A binder at this site had to cover nonpolar side chains while also satisfying the polar groups scattered among them. The target, a PTS EIIB type-3 domain-containing protein from Bacillales, presented a loop with exposed backbone beside a helical stretch where valine and isoleucine lay next to asparagines. Covering such a surface displaces water, which tends to be favorable for hydrocarbon but costly for any polar group left without a partner.

Target sequence: MKNVIVVCEAGITTSLLVTKLEELAQQENEEYKIQSKNTEEGLDFIKEESVDAVLLVPQIHQKYAEYNEAANGKVLKISVIDYNNMNVFSIFEQLNEAL

Starting design, a minibinder of 94 residues: SSLADELIAAVERARADLSKVDEVIDALKKIVALLEKVRSQLSPEELQILAILKNLILIAENNREDEEIIRTVFDQLQGPEFKQKYVKLVNRVQ

A model of the two together, with the target as the first chain:
Amino acid sequence: MKNVIVVCEAGITTSLLVTKLEELAQQENEEYKIQSKNTEEGLDFIKEESVDAVLLVPQIHQKYAEYNEAANGKVLKISVIDYNNMNVFSIFEQLNEAL
Amino acid sequence: SSLADELIAAVERARADLSKVDEVIDALKKIVALLEKVRSQLSPEELQILAILKNLILIAENNREDEEIIRTVFDQLQGPEFKQKYVKLVNRVQ
């Protein structure tokens, strides 16, 4: 089981993205737990839970250094294009390759 | 004058001079304001266009100093498929 969080501030796009990523993980027979956290919760969650990767939505890429330090380098920045076009295959492949 | 044309011109100016990114943000905000007035009449595809435009505003506002991200915002706005969609939508509503 790989624990992944997607950190965002708000948005319908992120909720849909998480749903599609979980669906793809199930279709690929991969054991992922994918959940979203806001920026206030994300750092606390990383400190309290074992996370395998942190995905940052493009709205908060300016917070990369902070999250990267907290997650010991286990941060993946979701590109603007992948996020807005819901390129879940590309995002999942990057995630799976990093793990 | 067309708000879509205003956005297209603003992106071209800002690509040549990144200090003008706020002109793109302002043009996007005018389009979002127009579309929000008729949100209930928009199709699911048109609501998706609106959502993407709103995402691009936030991405640009939060990352003004990151040239790579800002250029990617411009790339999406200038992409022929997405551009055709928002130009058509804006011109129909306006």

All structures and all changes in binding described here were computed, and none was checked by experiment.

The binder met the target through helices 3 and 4 and the loop between them. On helix 3, Ile52 lay against the target's Asn84, Asn55 hydrogen-bonded to its Thr13 and Asn84, and Ile59 rested on its Pro58, Gln59 and Val80. Binder Asn62 and Asn63 hydrogen-bonded to the backbone of the target loop. On helix 4, Ile69 lay against the target's His61, Thr72 covered its Val80 and Ile81, and Gln76 reached its Ile81, Asn84 and Asn85. Each design was made from the best one so far, called the incumbent, and compared with it.

The first design combined Leu58→Val in helix 3 with Ile69→Thr in helix 4. On this prediction, the pair would make binding much stronger. Leu58 had only grazed the target's Gln59, whereas valine settled against it. Threonine added a hydrogen bond to the target's His61, where isoleucine had offered only nonpolar contact. Elsewhere, binder Glu68 gained a salt bridge to target Lys77, and binder Asn55 lost its bond to target Thr13. A hydroxyl plausibly suited the polar histidine ring, but the gain could not be assigned to either edit alone. Both were carried forward in the new incumbent.

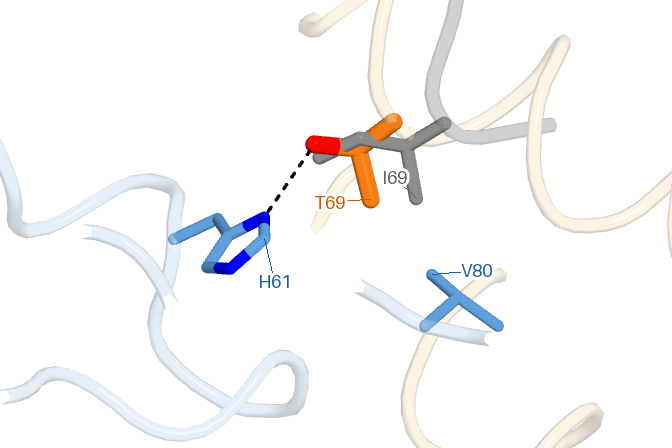
Ile69→Thr is shown with target His61 and Val80, with the old side chain in gray, the new one in orange and the target's residues in blue. Here and below, any dashes link polar atoms that lie close in one sampled model; some don't hold up in repeat predictions, and the text doesn't count them.

The design with Asn62→Tyr, at the end of helix 3, was predicted to bind far less strongly than the incumbent. Asparagine had hydrogen-bonded to the backbone of the target's Gln59. Tyrosine lay against the target's Glu9 and Gln59 without making that bond, which suggested that extra surface contact was a poor exchange for a satisfied backbone group.

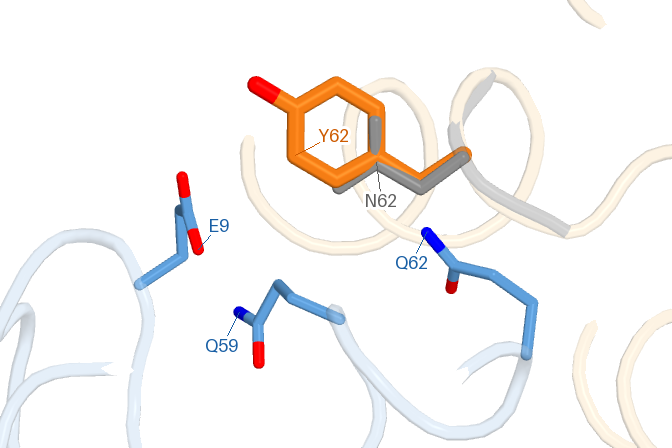
Asn62→Tyr is shown with target Glu9, Gln59 and Gln62.

Asn55→Arg, in helix 3, seemed in the model to hurt binding. Arginine kept the hydrogen bond to the target's Asn84, added one to its Thr13 and leaned on its Tyr83, while binder Gln76 lost its packing against target Ile81. That loss, or the cost of holding a long charged side chain in place, may have outweighed the added contacts.

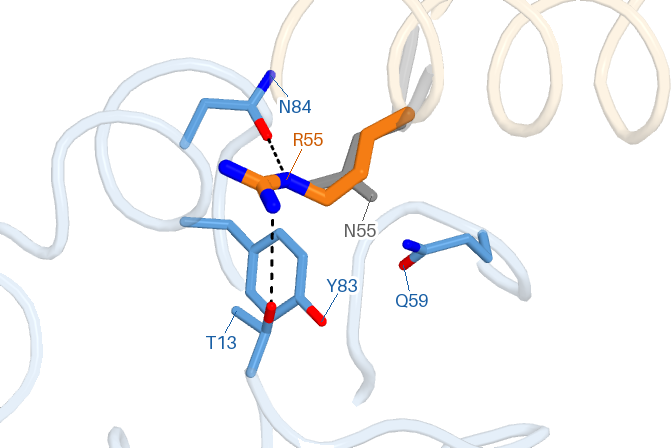
Asn55→Arg is shown with target Thr13, Gln59, Tyr83 and Asn84.

For Asn55→Phe together with Asn62→Tyr, the computed binding outlook was strongly negative. The asparagines had bonded to the target's Asn84 and the backbone of its Gln59, respectively. With aromatic rings in their place, the binder could not be reliably positioned, so no new contacts could be read. Tyr62 had already fared badly alone, leaving the share due to phenylalanine unknown.

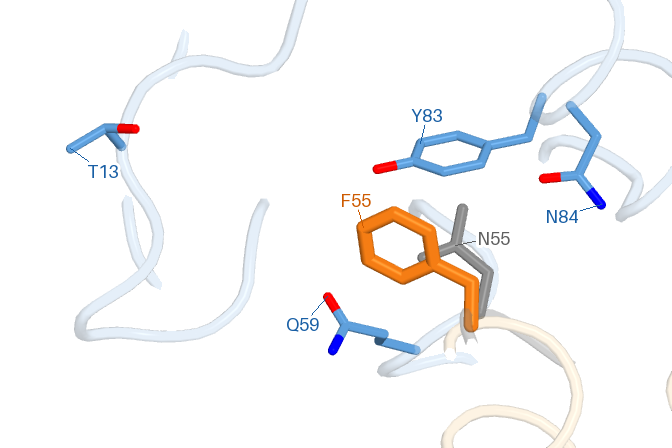
Asn55→Phe is shown with target Thr13, Gln59, Tyr83 and Asn84.

With Ile52→Leu and Val58→Lys, both in helix 3, the binder was predicted to underperform the incumbent by a wide margin. Ile52 had rested on the target's Asn84 and Val58 on its Gln59, but the edited binder had no trustworthy placement. Both edits removed β-branched side chains, and lysine also brought length and charge. Either might have disturbed the fit, and this design did not separate them.

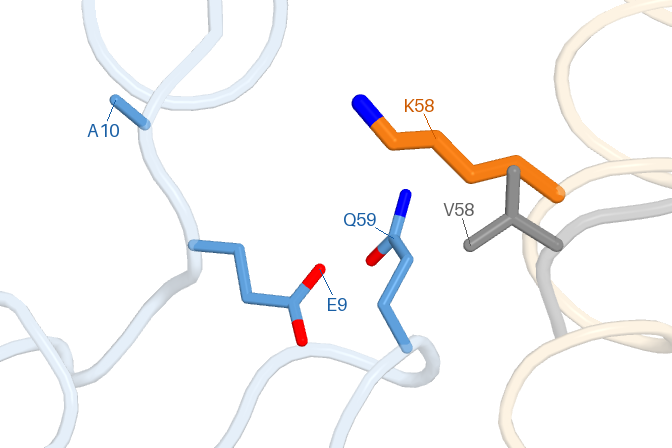
Val58→Lys is shown with target Glu9, Ala10 and Gln59.

As predicted here, Thr72→Gln in helix 4 would make binding stronger. In the incumbent, threonine had packed against the target's Val80. Glutamine kept that contact, extended to the target's Ser79 and hydrogen-bonded to the Val80 backbone, while binder Asn62 gained a bond to target Glu9. The longer side chain probably helped by carrying a polar group to backbone that threonine had not reached. This design became the incumbent.

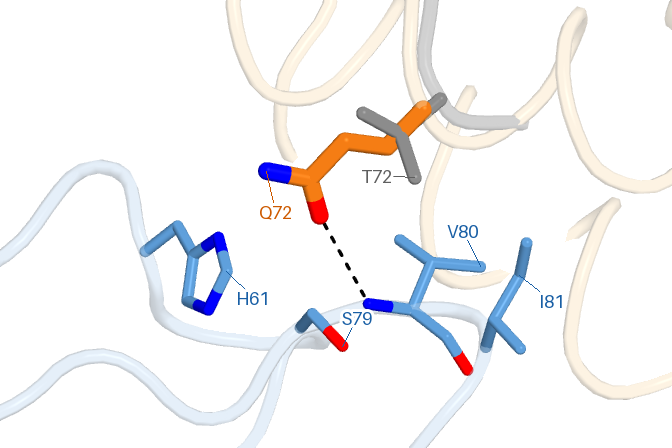
Thr72→Gln is shown with target His61, Ser79, Val80 and Ile81.

The design pairing Glu65→Asp in the binder's loop with Gln72→Glu in helix 4 was expected to bind about as strongly as the incumbent. Position 65 made no lasting contact with the target in either form. Glu72 reproduced glutamine's packing on the target's Ser79 and Val80, along with the backbone bond. Neither edit was kept.

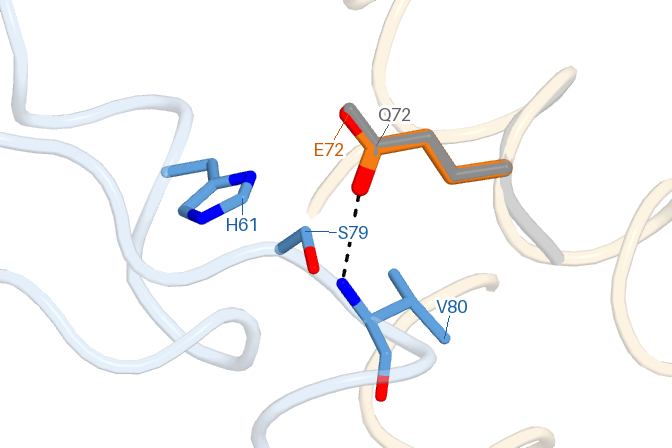
Gln72→Glu is shown with target His61, Ser79 and Val80.

Glu65→Tyr seemed not to matter for modelled binding. Like the glutamate before it, the tyrosine found no steady partner on the target. Exchanging a charge for a large ring presumably had little effect because this loop position lay outside the interface.

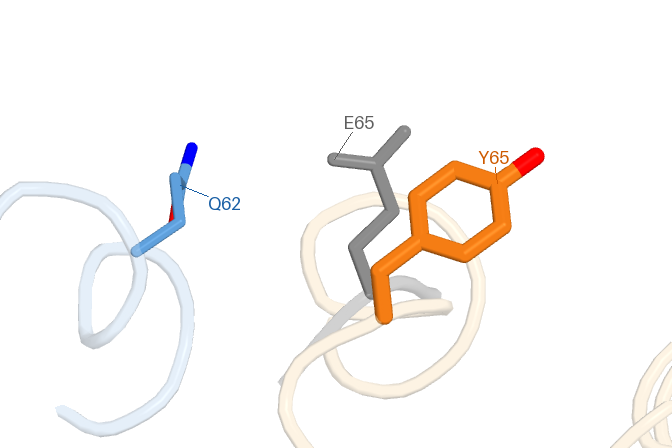
Glu65→Tyr is shown with target Gln62.

For Gln72→Glu on its own, the predicted outlook was neutral. The contacts with the target's Ser79 and Val80 again survived, including the backbone hydrogen bond. Glutamine and glutamate have nearly the same shape, so reach and a polar tip appeared to count for more here than charge. The incumbent retained Gln72.

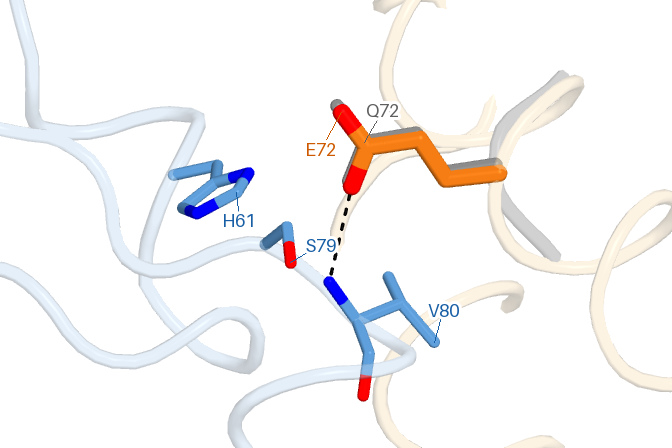
Gln72→Glu is shown beside target His61, Ser79 and Val80.

With Glu65→Ala in the loop and Glu68→Asp in helix 4, the binder was computed to perform like the incumbent. Position 65 remained out of steady contact. The shorter aspartate at 68 gave up the salt bridge to the target's Lys77, hinting that the bridge was worth little, as is common for ion pairs that compete with water.

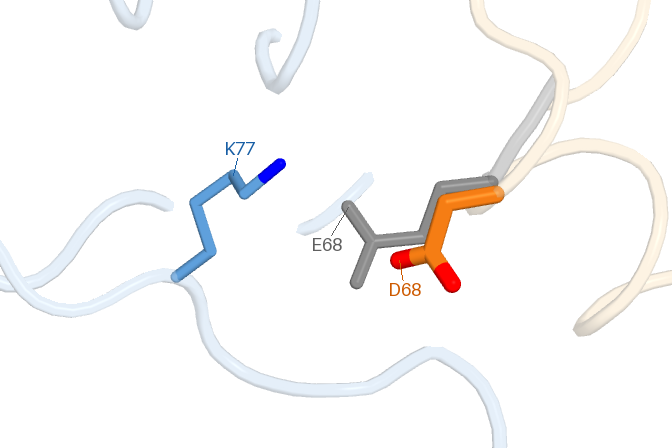
Glu68→Asp is shown with target Lys77.

According to the prediction, Asp66→Ser in the binder's loop would leave binding about the same. Aspartate had only brushed the target's His61, Gln62 and Lys77, and serine made no persistent contact. Those glancing touches apparently contributed little.

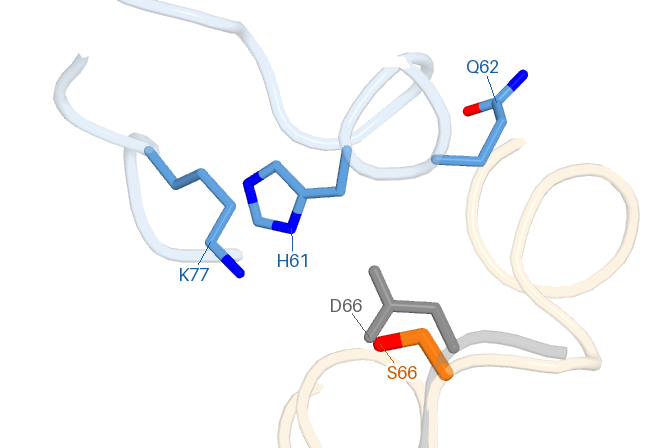
Asp66→Ser is shown with target His61, Gln62 and Lys77.

The design carrying Asp66→Glu in the loop and Gln76→Tyr in helix 4 was predicted to bind about as well as the incumbent. Glu66 reached far enough to rest on the target's Gln62. Tyr76 spread over the target's Val80, Ile81, Asn84 and Asn85, keeping glutamine's hydrogen bond to Asn85 but dropping the one to Asn84. Binder Ile52 also lost its contact with that Asn84. Gains and losses may have cancelled, and neither edit was carried forward.

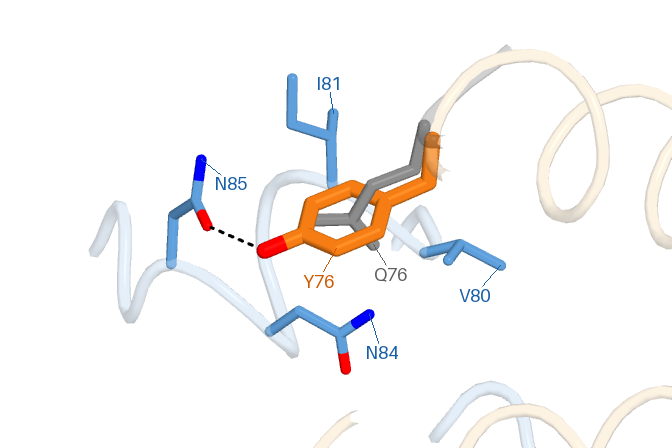
Gln76→Tyr is shown with target Val80, Ile81, Asn84 and Asn85.

Ile59→Leu, in helix 3, seemed to hurt predicted binding severely. Leucine touched the same target residues as isoleucine, namely Pro58, Gln59 and Val80, but neighboring binder Val58 lost its packing on target Gln59. The contacts alone hardly explained so large a drop. Since the side chains are isomers, a reasonable inference was that the position of the branch governed how closely helix 3 could sit.

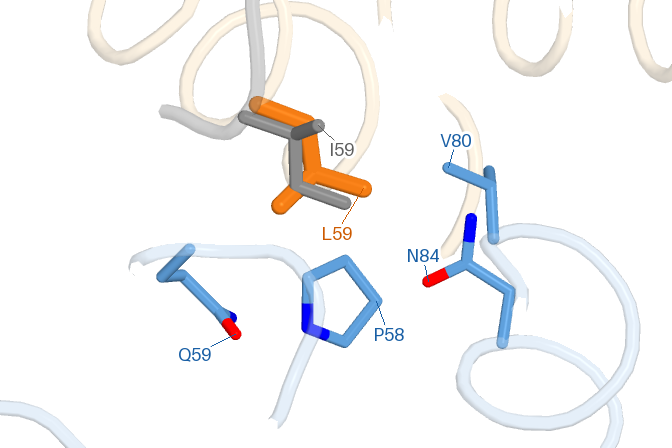
Ile59→Leu is shown with target Pro58, Gln59, Val80 and Asn84.

For Thr69→Met in helix 4, the modelled binding outlook was negative. Methionine lay against the target's Pro58 and His61 but lacked threonine's hydrogen bond to the histidine. The links from binder Asn62 to target Glu9 and from binder Glu68 to target Lys77 also disappeared. This supported the idea that a small polar side chain suited the spot better than a larger nonpolar one.

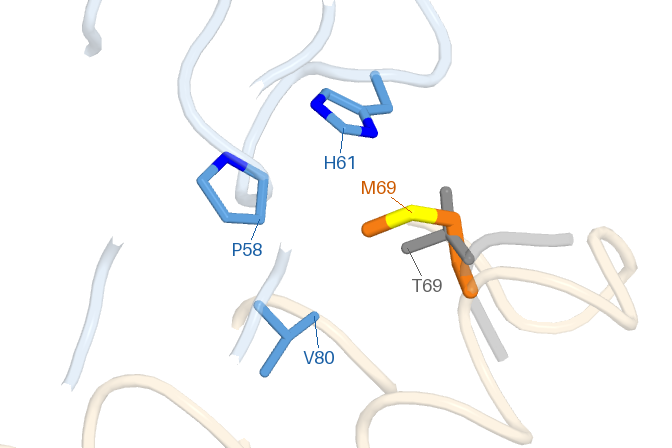
Thr69→Met is shown with target Pro58, His61 and Val80.

With Asn62→Tyr and Asn63→His, where helix 3 ran into the loop, the binder was predicted to fall far short of the incumbent. Asn62 had bonded to the target's Glu9 and Gln59 backbone, and Asn63 to the backbone of its Pro58 and Gln62. No dependable arrangement of the edited complex emerged. The result matched the other designs containing Tyr62, so it said little about histidine itself.

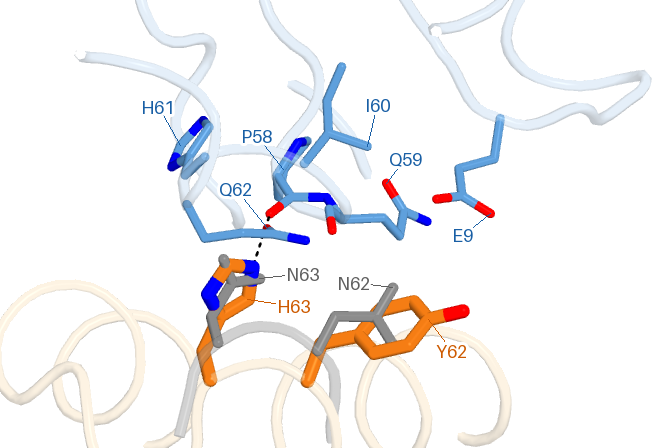
Asn63→His and Asn62→Tyr are shown with target Glu9, Pro58, Gln59, Ile60, His61 and Gln62.

The design with Asn55→Asp in helix 3 was expected to bind less strongly than the incumbent. The hydrogen bond to the target's Asn84 was lost, and aspartate only skimmed its Gln59, Tyr83 and Asn84. A carboxylate cannot donate a hydrogen bond as an amide can, and it is harder to strip of water. Given that arginine had also fared worse, the position appeared to prefer a compact, neutral amide.

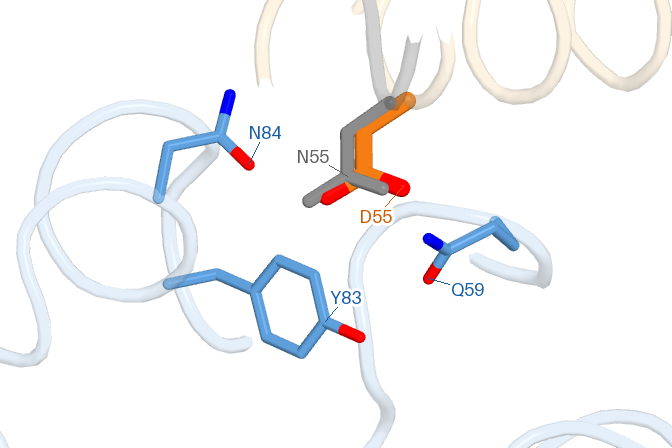
Asn55→Asp is shown with target Gln59, Tyr83 and Asn84.

Glu68→Asp alone, in helix 4, seemed to make little difference to computed binding. The salt bridge to the target's Lys77 dwindled to a faint touch. With no accompanying edit to mask an effect, this was clearer evidence that the bridge was dispensable.

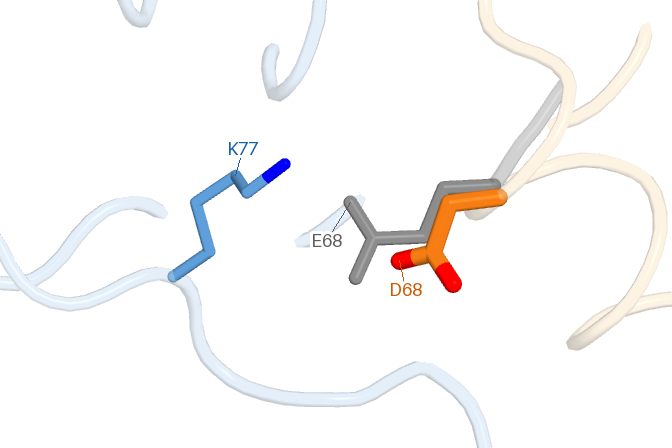
Glu68→Asp is shown beside target Lys77.

The best design overall carried Leu58→Val, Ile69→Thr and Thr72→Gln. It was predicted to bind far better than the start, and its interface was modelled with confidence.

Final sequence: SSLADELIAAVERARADLSKVDEVIDALKKIVALLEKVRSQLSPEELQILAILKNLIVIAENNREDEETIRQVFDQLQGPEFKQKYVKLVNRVQ

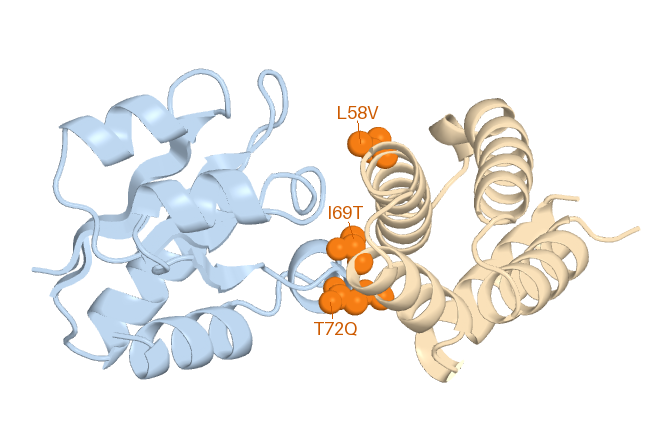
The whole final complex is shown with the target in pale blue, the binder in pale orange and the side chains that differ from the start as orange spheres.

Taken together, the predictions favored closely fitted nonpolar side chains on helix 3, flanked by polar ones of the length needed to reach a partner. Binder Ile59 covered the target's Pro58, Gln59 and Val80, and even leucine was a poor substitute. Val58 and Ile52 added packing, though neither position was edited alone. The favored polar residues were Asn55 for the target's Asn84, Asn62 and Asn63 for its loop backbone (Asn63 was not tested separately), a small hydroxyl-bearing Thr69 for its His61, and glutamine or glutamate at 72 for its Val80 backbone. Binder Gln76 engaged the target's Ile81, Asn84 and Asn85, with tyrosine tolerated there alongside Glu66. Binder positions 65, 66 and 68 accepted every substitution tried. The predictions argued against tyrosine at 62, a charge of either sign at 55, altered branching at 59 and a long nonpolar side chain at 69, even when the replacement touched more of the target.